# Mutating a minibinder against a ferric uptake regulator family protein

The target is a ferric uptake regulator family protein from Oscillospiraceae.

Target sequence: MATVKHSKQREAILSELRSRKDHPTAEDLYFTLKAEMPNLSLGTVYRNLNMLASDGVILKISFEGADRYDGNKELHYHFQCLECGRVTDVDMPTFDDINSKAQAYAKGRIDTHELIFSGVCDECLGAN

Starting binder, 70 residues: MPRFVIEVRLYDRRGNEYSYVSEIADADDDASDDEILDLIEDAIIRAVRRAGRRGPSSDRFRIRIRVLRQ

The two are predicted to dock like this:
């Protein structure tokens, strides 16, 4: 019924996310999954992504325009090309103690940090 | 001479931005990767310190950091 249908849709969304490294938008996932699940709505995709992110199962990467999603929930950093918009993982150590180092200077309690690098990717630099 | 612009935004539990600060870190042309990472981390700490002194006090908040290479 509806509960079983939602569970299958949630599993498909999560599986698709975990199979990719290109950090898709909700629309990217929707169009990919709709080919196999013709009754899938974009609203259902958004609802499941928000639920998965809220539960800490996936990462939601906030951008102007559209959010992107990453099936890897472990802390790691991303690079966004300002020319083509592509988002990739950055293979670097995390700043694991940045929250504790900064806590002495910040009002309130620091829960988490996100870090995004921005620039122009090699492909866009080479196109010139 | 590589230049990094570090933008720091603080968000409350509801996702509202309540503070924004930027810092600049300039690396020497011959700086090693480790030296660059140290420069970036130091700039992040300075930016968070300044950002945390601004805007309304919050019980809990999240830090969003953007590092832009010039």
């Amino acid at each position: 019924m509806a509960t079983v249908k939602h569970s299958k849709q949630r599993e498909a969304i999560l599986s698709e996310l975990r199979s990719r490294k290109d950090h898709p938008t909700a629309e990217d996932l929707y169009f990919t999954l709709k080919a196999e699940m013709p009754n899938l709505s974009l609203g259902t995709v958004y609802r499941n992504l928000n639920m998965l992110a809220s539960d800490g199962v996936i990462l939601k990467i906030s951008f102007e325009g559209a959010d992107r999603y990453d099936g890897n929930k472990e802390l790691h950093y991303h690079f966004q090309c300002l020319e083509c918009g592509r988002v990739t993982d950055v293979d670097m150590p995390t700043f694991d103690d940045i929250n504790s180092k900064a806590q002495a200077y910040a009002k309130g309690r620091i829960d988490t940090h996100e870090l995004i690098f921005s620039g122009v990717c090699d492909e866009c630099l080479g196109a010139n | 001479m590589p230049r990094f612009v570090i933008e720091v935004r603080l968000y409350d539990r509801r996702g509202n931005e309540y503070s924004y600060v930027s810092e600049i870190a300039d690396a020497d042309d011959d700086a090693s990767d480790d030296e660059i990472l140290d420069l970036i981390e130091d700039a992040i700490i300075r930016a968070v310190r300044r950002a945390g002194r601004r805007g309304p006090s919050s019980d809990r908040f999240r830090i969003r950091i953007r590092v832009l290479r010039q």

All structures and binding effects here are computed rather than measured, so they may be mistaken.

## The binder's third strand and first helix

Round 1 tries R60→W on the binder's third strand, where the arginine lies against target D111 and forms a salt bridge with it. The mutant is predicted to bind more weakly than the starting design, which remains the incumbent. Tryptophan still touches D111 and hydrogen bonds to it, but the charge pairing is gone, as is the backbone hydrogen bond from binder D59 to target R109. A neutral ring is probably a poor substitute for a positive charge beside this aspartate.

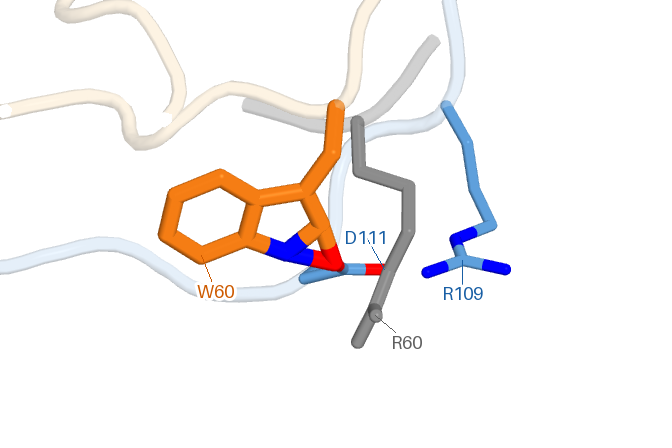
R60→W beside target R109 and D111, with the old side chain in gray, the new one in orange and target residues in blue. These views use one predicted model apiece and draw its polar contacts as dashes; the description keeps to bonds found in a majority of the models.

Round 2 is R64→Y/R66→F. Binder R64 hydrogen bonds to target S62 and pairs with target E114, while binder R66 touches and hydrogen bonds to target S118. The double mutant scores below the incumbent. The tyrosine rests on S62 and E114, and the phenylalanine on target I116. These ring contacts apparently do not repay the lost polar bonds, though the cost cannot be assigned to either mutation.

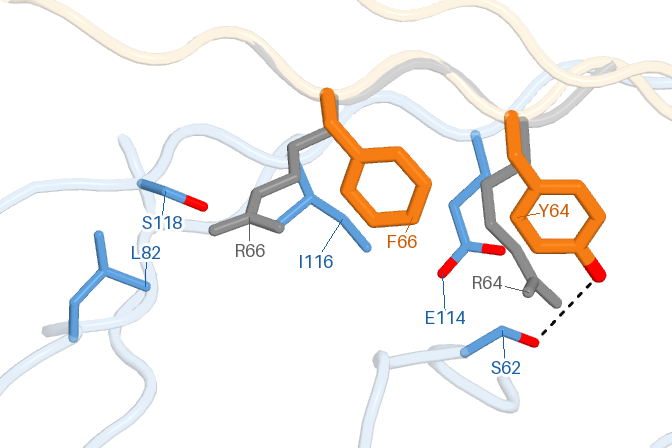
R64→Y/R66→F with target S62, L82, E114, I116 and S118.

Round 3 moves to the first helix with E41→R. The glutamate leans on target F95 and sits between opposite target charges, bridging to K101 while close to the acidic D97. Predicted binding is about the same, so the incumbent stays. Arginine keeps the F95 contact and bridges to D97 instead, which looks like an even trade of one ion pair for another.

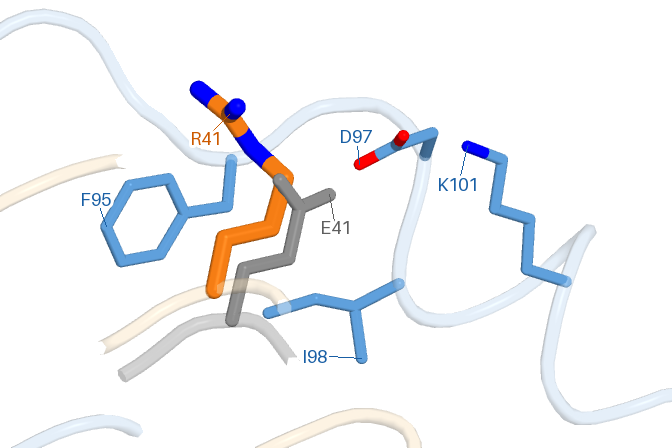
E41→R among target F95, D97, I98 and K101.

Back on the strand, round 4 tests I65→L. The isoleucine side chain meets target H113 and L115, and its backbone hydrogen bonds to target E114 and I116. This variant is expected to be a weaker binder. Leucine preserves the backbone bonds but loses the side-chain packing. Since the two residues are isomers, shape is the likely cause: isoleucine branches at the beta carbon, which suits a strand and puts bulk close to the backbone.

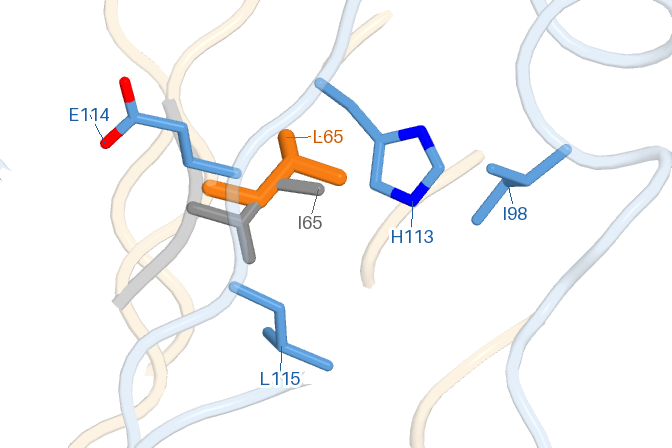
I65→L with target I98, H113, E114 and L115.

## Around the target's 106–111 loop

In round 5 the mutation is F61→E. The phenylalanine spreads across target A106 through I110, with backbone hydrogen bonds to target R109 and D111. The result scores below the incumbent. Of those contacts, glutamate retains only the backbone bond to R109, and binder D59 loses its own bond to that residue. The site seems to need a hydrophobic side chain, and a carboxylate is costly to take out of water.

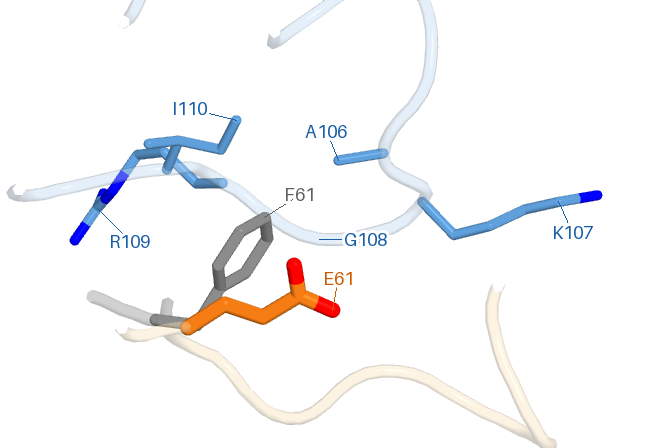
F61→E beside the target loop from A106 to I110.

Round 6 combines G52→L/R66→Y. The glycine, in a binder loop, only grazes target A106 and K107, and the arginine hydrogen bonds to target S118. Together the mutations are predicted to weaken binding. Leucine reaches target A102, Y105 and A106, but binder I45 and V48 both lose A102, and tyrosine gives up S118 for target I116. The leucine may crowd the helix, or losing R66 may matter, as it could have in round 2.

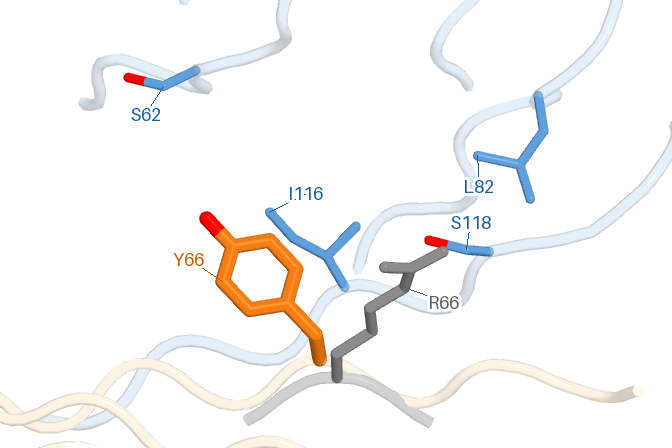
R66→Y with target S62, L82, I116 and S118.

Round 7, R60→E, reverses the charge of the arginine that pairs with target D111. The mutant is predicted to bind more weakly. Glutamate finds no lasting partner, binder F61 stops packing against target R109, and binder R62 and R64 lose their salt bridges to target E114. Repulsion from D111 plausibly unsettles the strand. Taken with round 1, this suggests a preference for positive charge at position 60.

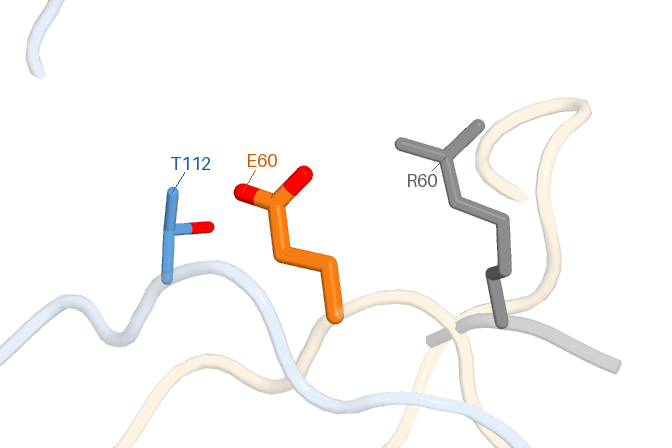
R60→E near target T112, with the old binder overlaid on the new pose.

Round 8 tries F61→I, again replacing the ring that lies across target A106 through I110. It scores above the incumbent and is carried forward. Isoleucine packs against only target G108 and I110, while keeping the backbone bonds to target R109 and D111. The smaller footprint does not explain the gain. One possibility is that isoleucine supplies the hydrophobic character glutamate lacks while favoring the strand conformation.

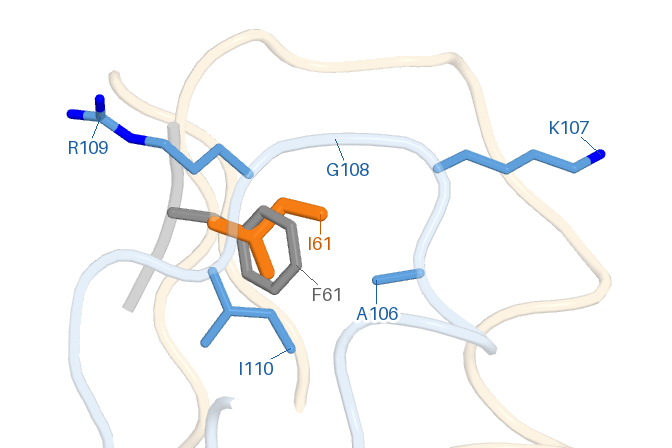
F61→I with target A106, K107, G108, R109 and I110.

## Along the helix, loop and strand

Round 9 makes L37→F in the helix, where leucine contacts target M92, P93 and F95. The variant scores level with the new incumbent and is not kept. Phenylalanine holds those contacts and adds target T94, and binder I45 picks up target I98. This patch seems to accommodate a larger hydrophobic residue without rewarding it.

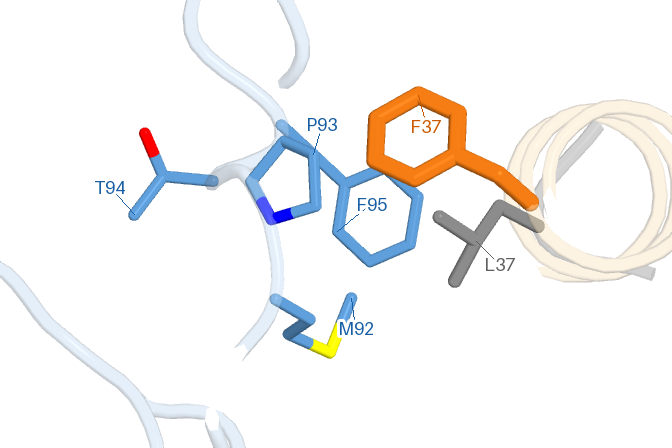
L37→F against target M92, P93, T94 and F95.

P56→I, in round 10, replaces a loop proline that just brushes target K107. Predicted binding hardly moves, and the proline stays. Isoleucine makes equally little contact with K107, although binder I61 now touches target R109. The position is probably too peripheral for this swap to count.

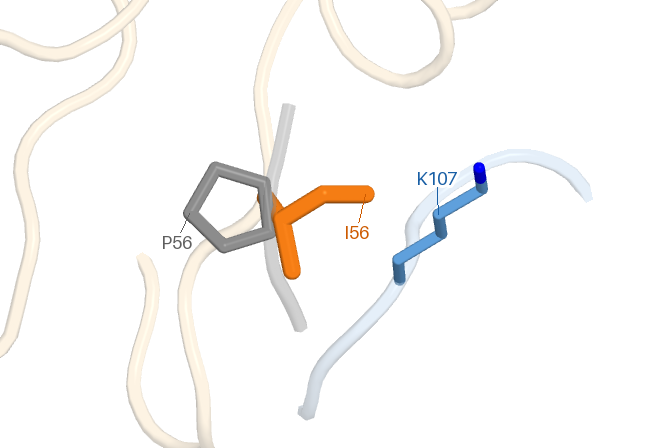
P56→I near target K107.

Round 11 tests I65→V, shortening the side chain that sits on target H113 and L115. The mutant is expected to bind about as well as the incumbent, which is retained. Valine keeps the backbone bonds and the L115 contact but lets go of H113. Set against leucine in round 4, this supports the idea that beta branching matters more here than size.

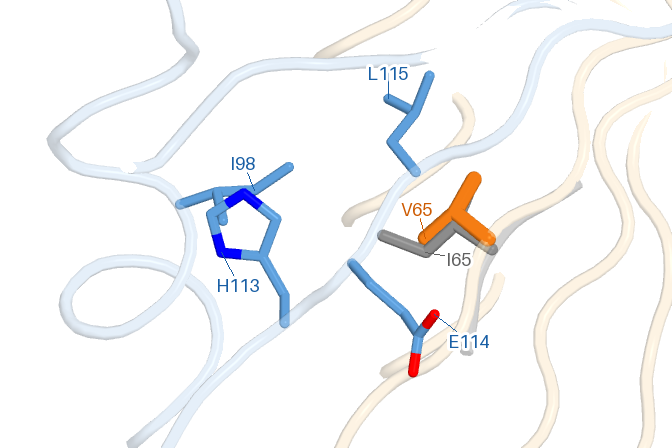
I65→V with target I98, H113, E114 and L115.

Round 12 pairs E41→F/R64→D. Binder E41 touches target F95 and bridges to target K101, and binder R64 bridges to target E114. The pair leaves predicted binding essentially unchanged and is set aside. Phenylalanine covers target F95, D97, I98 and K101, while aspartate lands near the like charge of E114. Binder I45 also loses target K101 and A102. Gains and losses may cancel, or neither mutation may matter much.

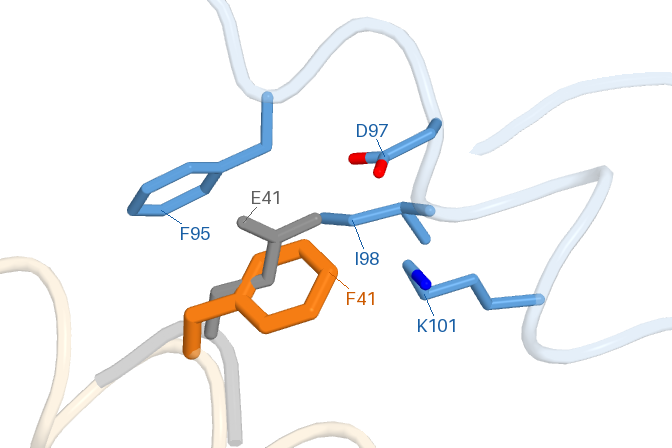
E41→F among target F95, D97, I98 and K101.

For round 13, V67→I alters a strand residue that touches target F117 and makes backbone bonds to target I116 and S118. It scores about the same as the incumbent, so valine remains. The added methyl group comes with a contact to target L115, but binder L37 loses target M92. Either beta-branched residue appears adequate.

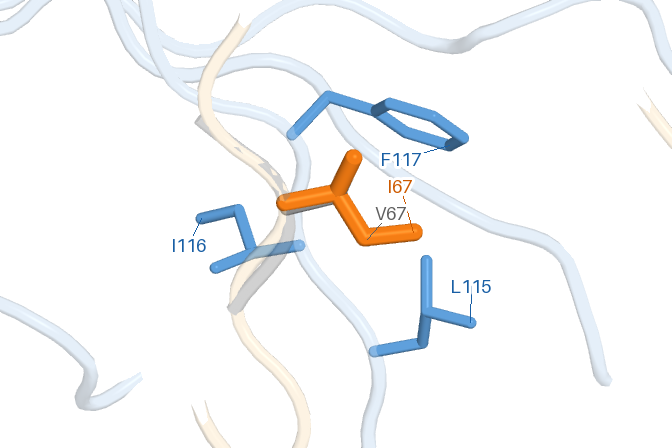
V67→I beside target L115, I116 and F117.

## Where the binder's loop meets its strand

Round 14 is S58→V/R64→D. The loop serine scarcely reaches target G108, and the arginine forms a salt bridge with target E114. This design is predicted to bind more tightly and becomes the incumbent. Valine nestles against target A106 and I110 and makes a backbone hydrogen bond to target K107, while aspartate only skims target I116.

The pose also shifts. Binder D59 now makes a backbone bond to target D111, and binder R60 switches its salt bridge from D111 to E114. In effect the strand slides by two residues, so binder I65 takes over the backbone bonds to target I116 and S118. A new hydrophobic anchor at 58 could favor this register, but this round alone cannot separate the two mutations.

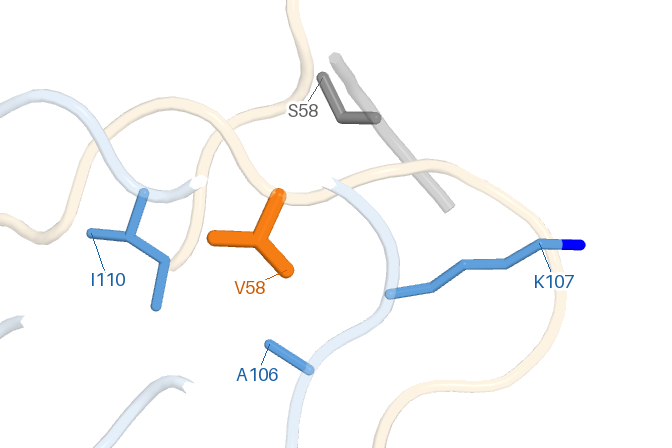
S58→V with target A106, K107 and I110, the old binder overlaid on the new pose.

Next door, round 15 tries S57→Y, at a serine in faint contact with target K107 and G108. No real change in binding is predicted, and the incumbent stands. Tyrosine settles onto both residues, but backbone bonds from binder D59 to target D111 and from binder I61 to target T112 disappear. The added packing may be offset by poorer strand pairing.

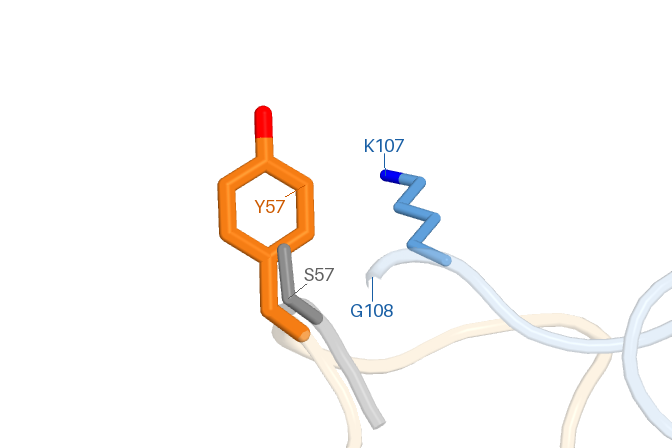
S57→Y beside target K107 and G108.

Round 16 brings D59→N/I65→V. Binder D59 is backbone bonded to target D111, with the two negative charges close together, and binder I65 now rests on target L115 and F117. The variant scores on a par with the incumbent and is not adopted. Asparagine replaces the repulsion with a hydrogen bond to D111, while valine keeps F117 and loses L115. A small benefit could be balancing a small cost, though neither is isolated.

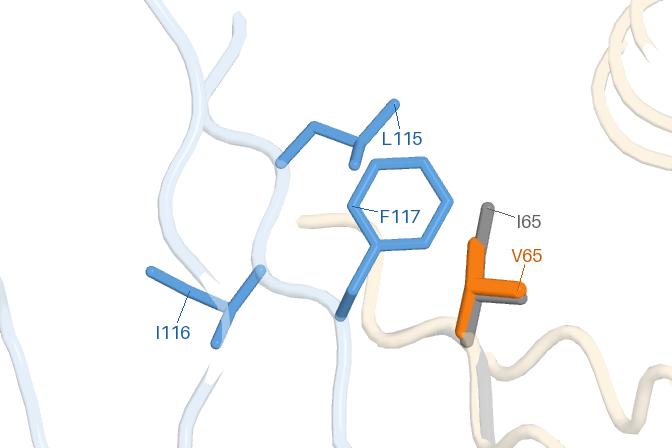
I65→V with target L115, I116 and F117.

In round 17, V58→S restores serine in place of the valine that contacts target A106 and I110, leaving binder D64 as it is. The reversion is expected to be a weaker binder. Serine keeps the backbone bond to target K107 but loses the packing. The pose shifts, with binder R60 returning to target D111 and binder D59 losing its backbone bond there. This isolates the valine's contribution and suggests that its hydrophobic contact holds the newer register, which D64 alone does not appear to do.

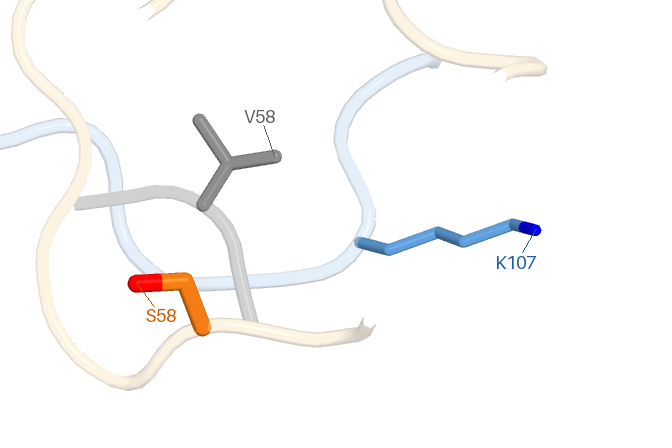
V58→S near target K107, with the old binder overlaid on the new pose.

## The helix's N-terminal turns

Round 18 tests D33→V/L37→Y. Binder D33 has no persistent contact with the target, and binder L37 lies on target P93 and F95. The combination scores below the incumbent. Valine reaches target M92 and F95, and tyrosine contacts target F95, I98 and K101, hydrogen bonding to target D97 and K101. Meanwhile binder E41 loses F95 and binder I45 loses K101. The new contacts may come at the expense of the helix's earlier seating, but neither mutation can be singled out.

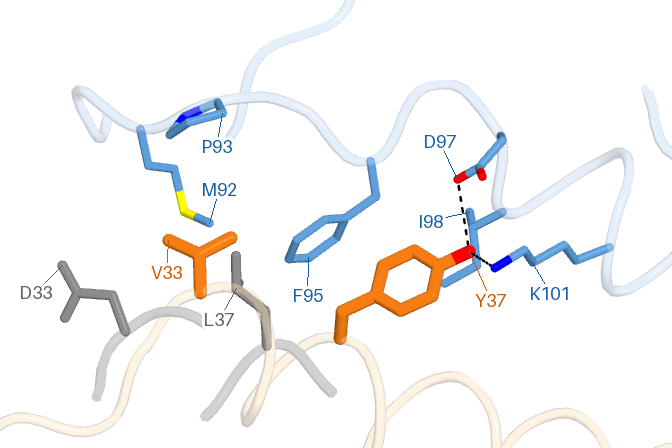
D33→V/L37→Y with target M92, P93, F95, D97, I98 and K101, the old binder overlaid on the new pose.

## The interface as a whole

The best design is the incumbent from round 14, carrying F61→I from round 8 along with S58→V/R64→D. It is predicted to bind far more tightly than the start, with moderate confidence in the modelled interface.

Final sequence: MPRFVIEVRLYDRRGNEYSYVSEIADADDDASDDEILDLIEDAIIRAVRRAGRRGPSVDRIRIDIRVLRQ

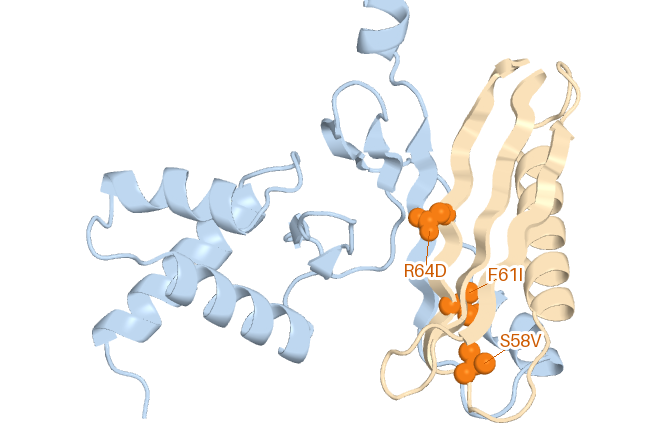
The whole final complex, with the target in pale blue, the binder in pale orange and side chains that differ from the start as orange spheres.

The predictions favor a binder strand that pairs backbone to backbone with the target from D111 to S118, carrying beta-branched hydrophobic residues on one face. Binder V58, just before the strand, and I61 both meet target I110, while binder I63 and I65 cover target L115 and F117. Valine is preferred to serine at 58, and isoleucine to phenylalanine at 61. Isoleucine and valine score alike at 65 and 67 in the backgrounds tried. On the opposite face, binder R60 and R62 complement target E114, whereas position 64 can do without its arginine.

The helix supplies the other half of the modelled interface. Binder L37, I40, I44, I45 and V48 form a hydrophobic face against target F95, I98 and A102, and binder R49 rests on target Y105. Larger side chains at 37 and 41 bring no predicted gain in the variants tried.

In the starting pose, the predictions argue against glutamate at binder position 60 or 61, tryptophan at 60 and leucine at 65. They also disfavor both designs with an aromatic residue at 66, though that change is never tested alone. Above all, they favor compact side chains that preserve strand pairing over bulky ones that simply touch more of the target.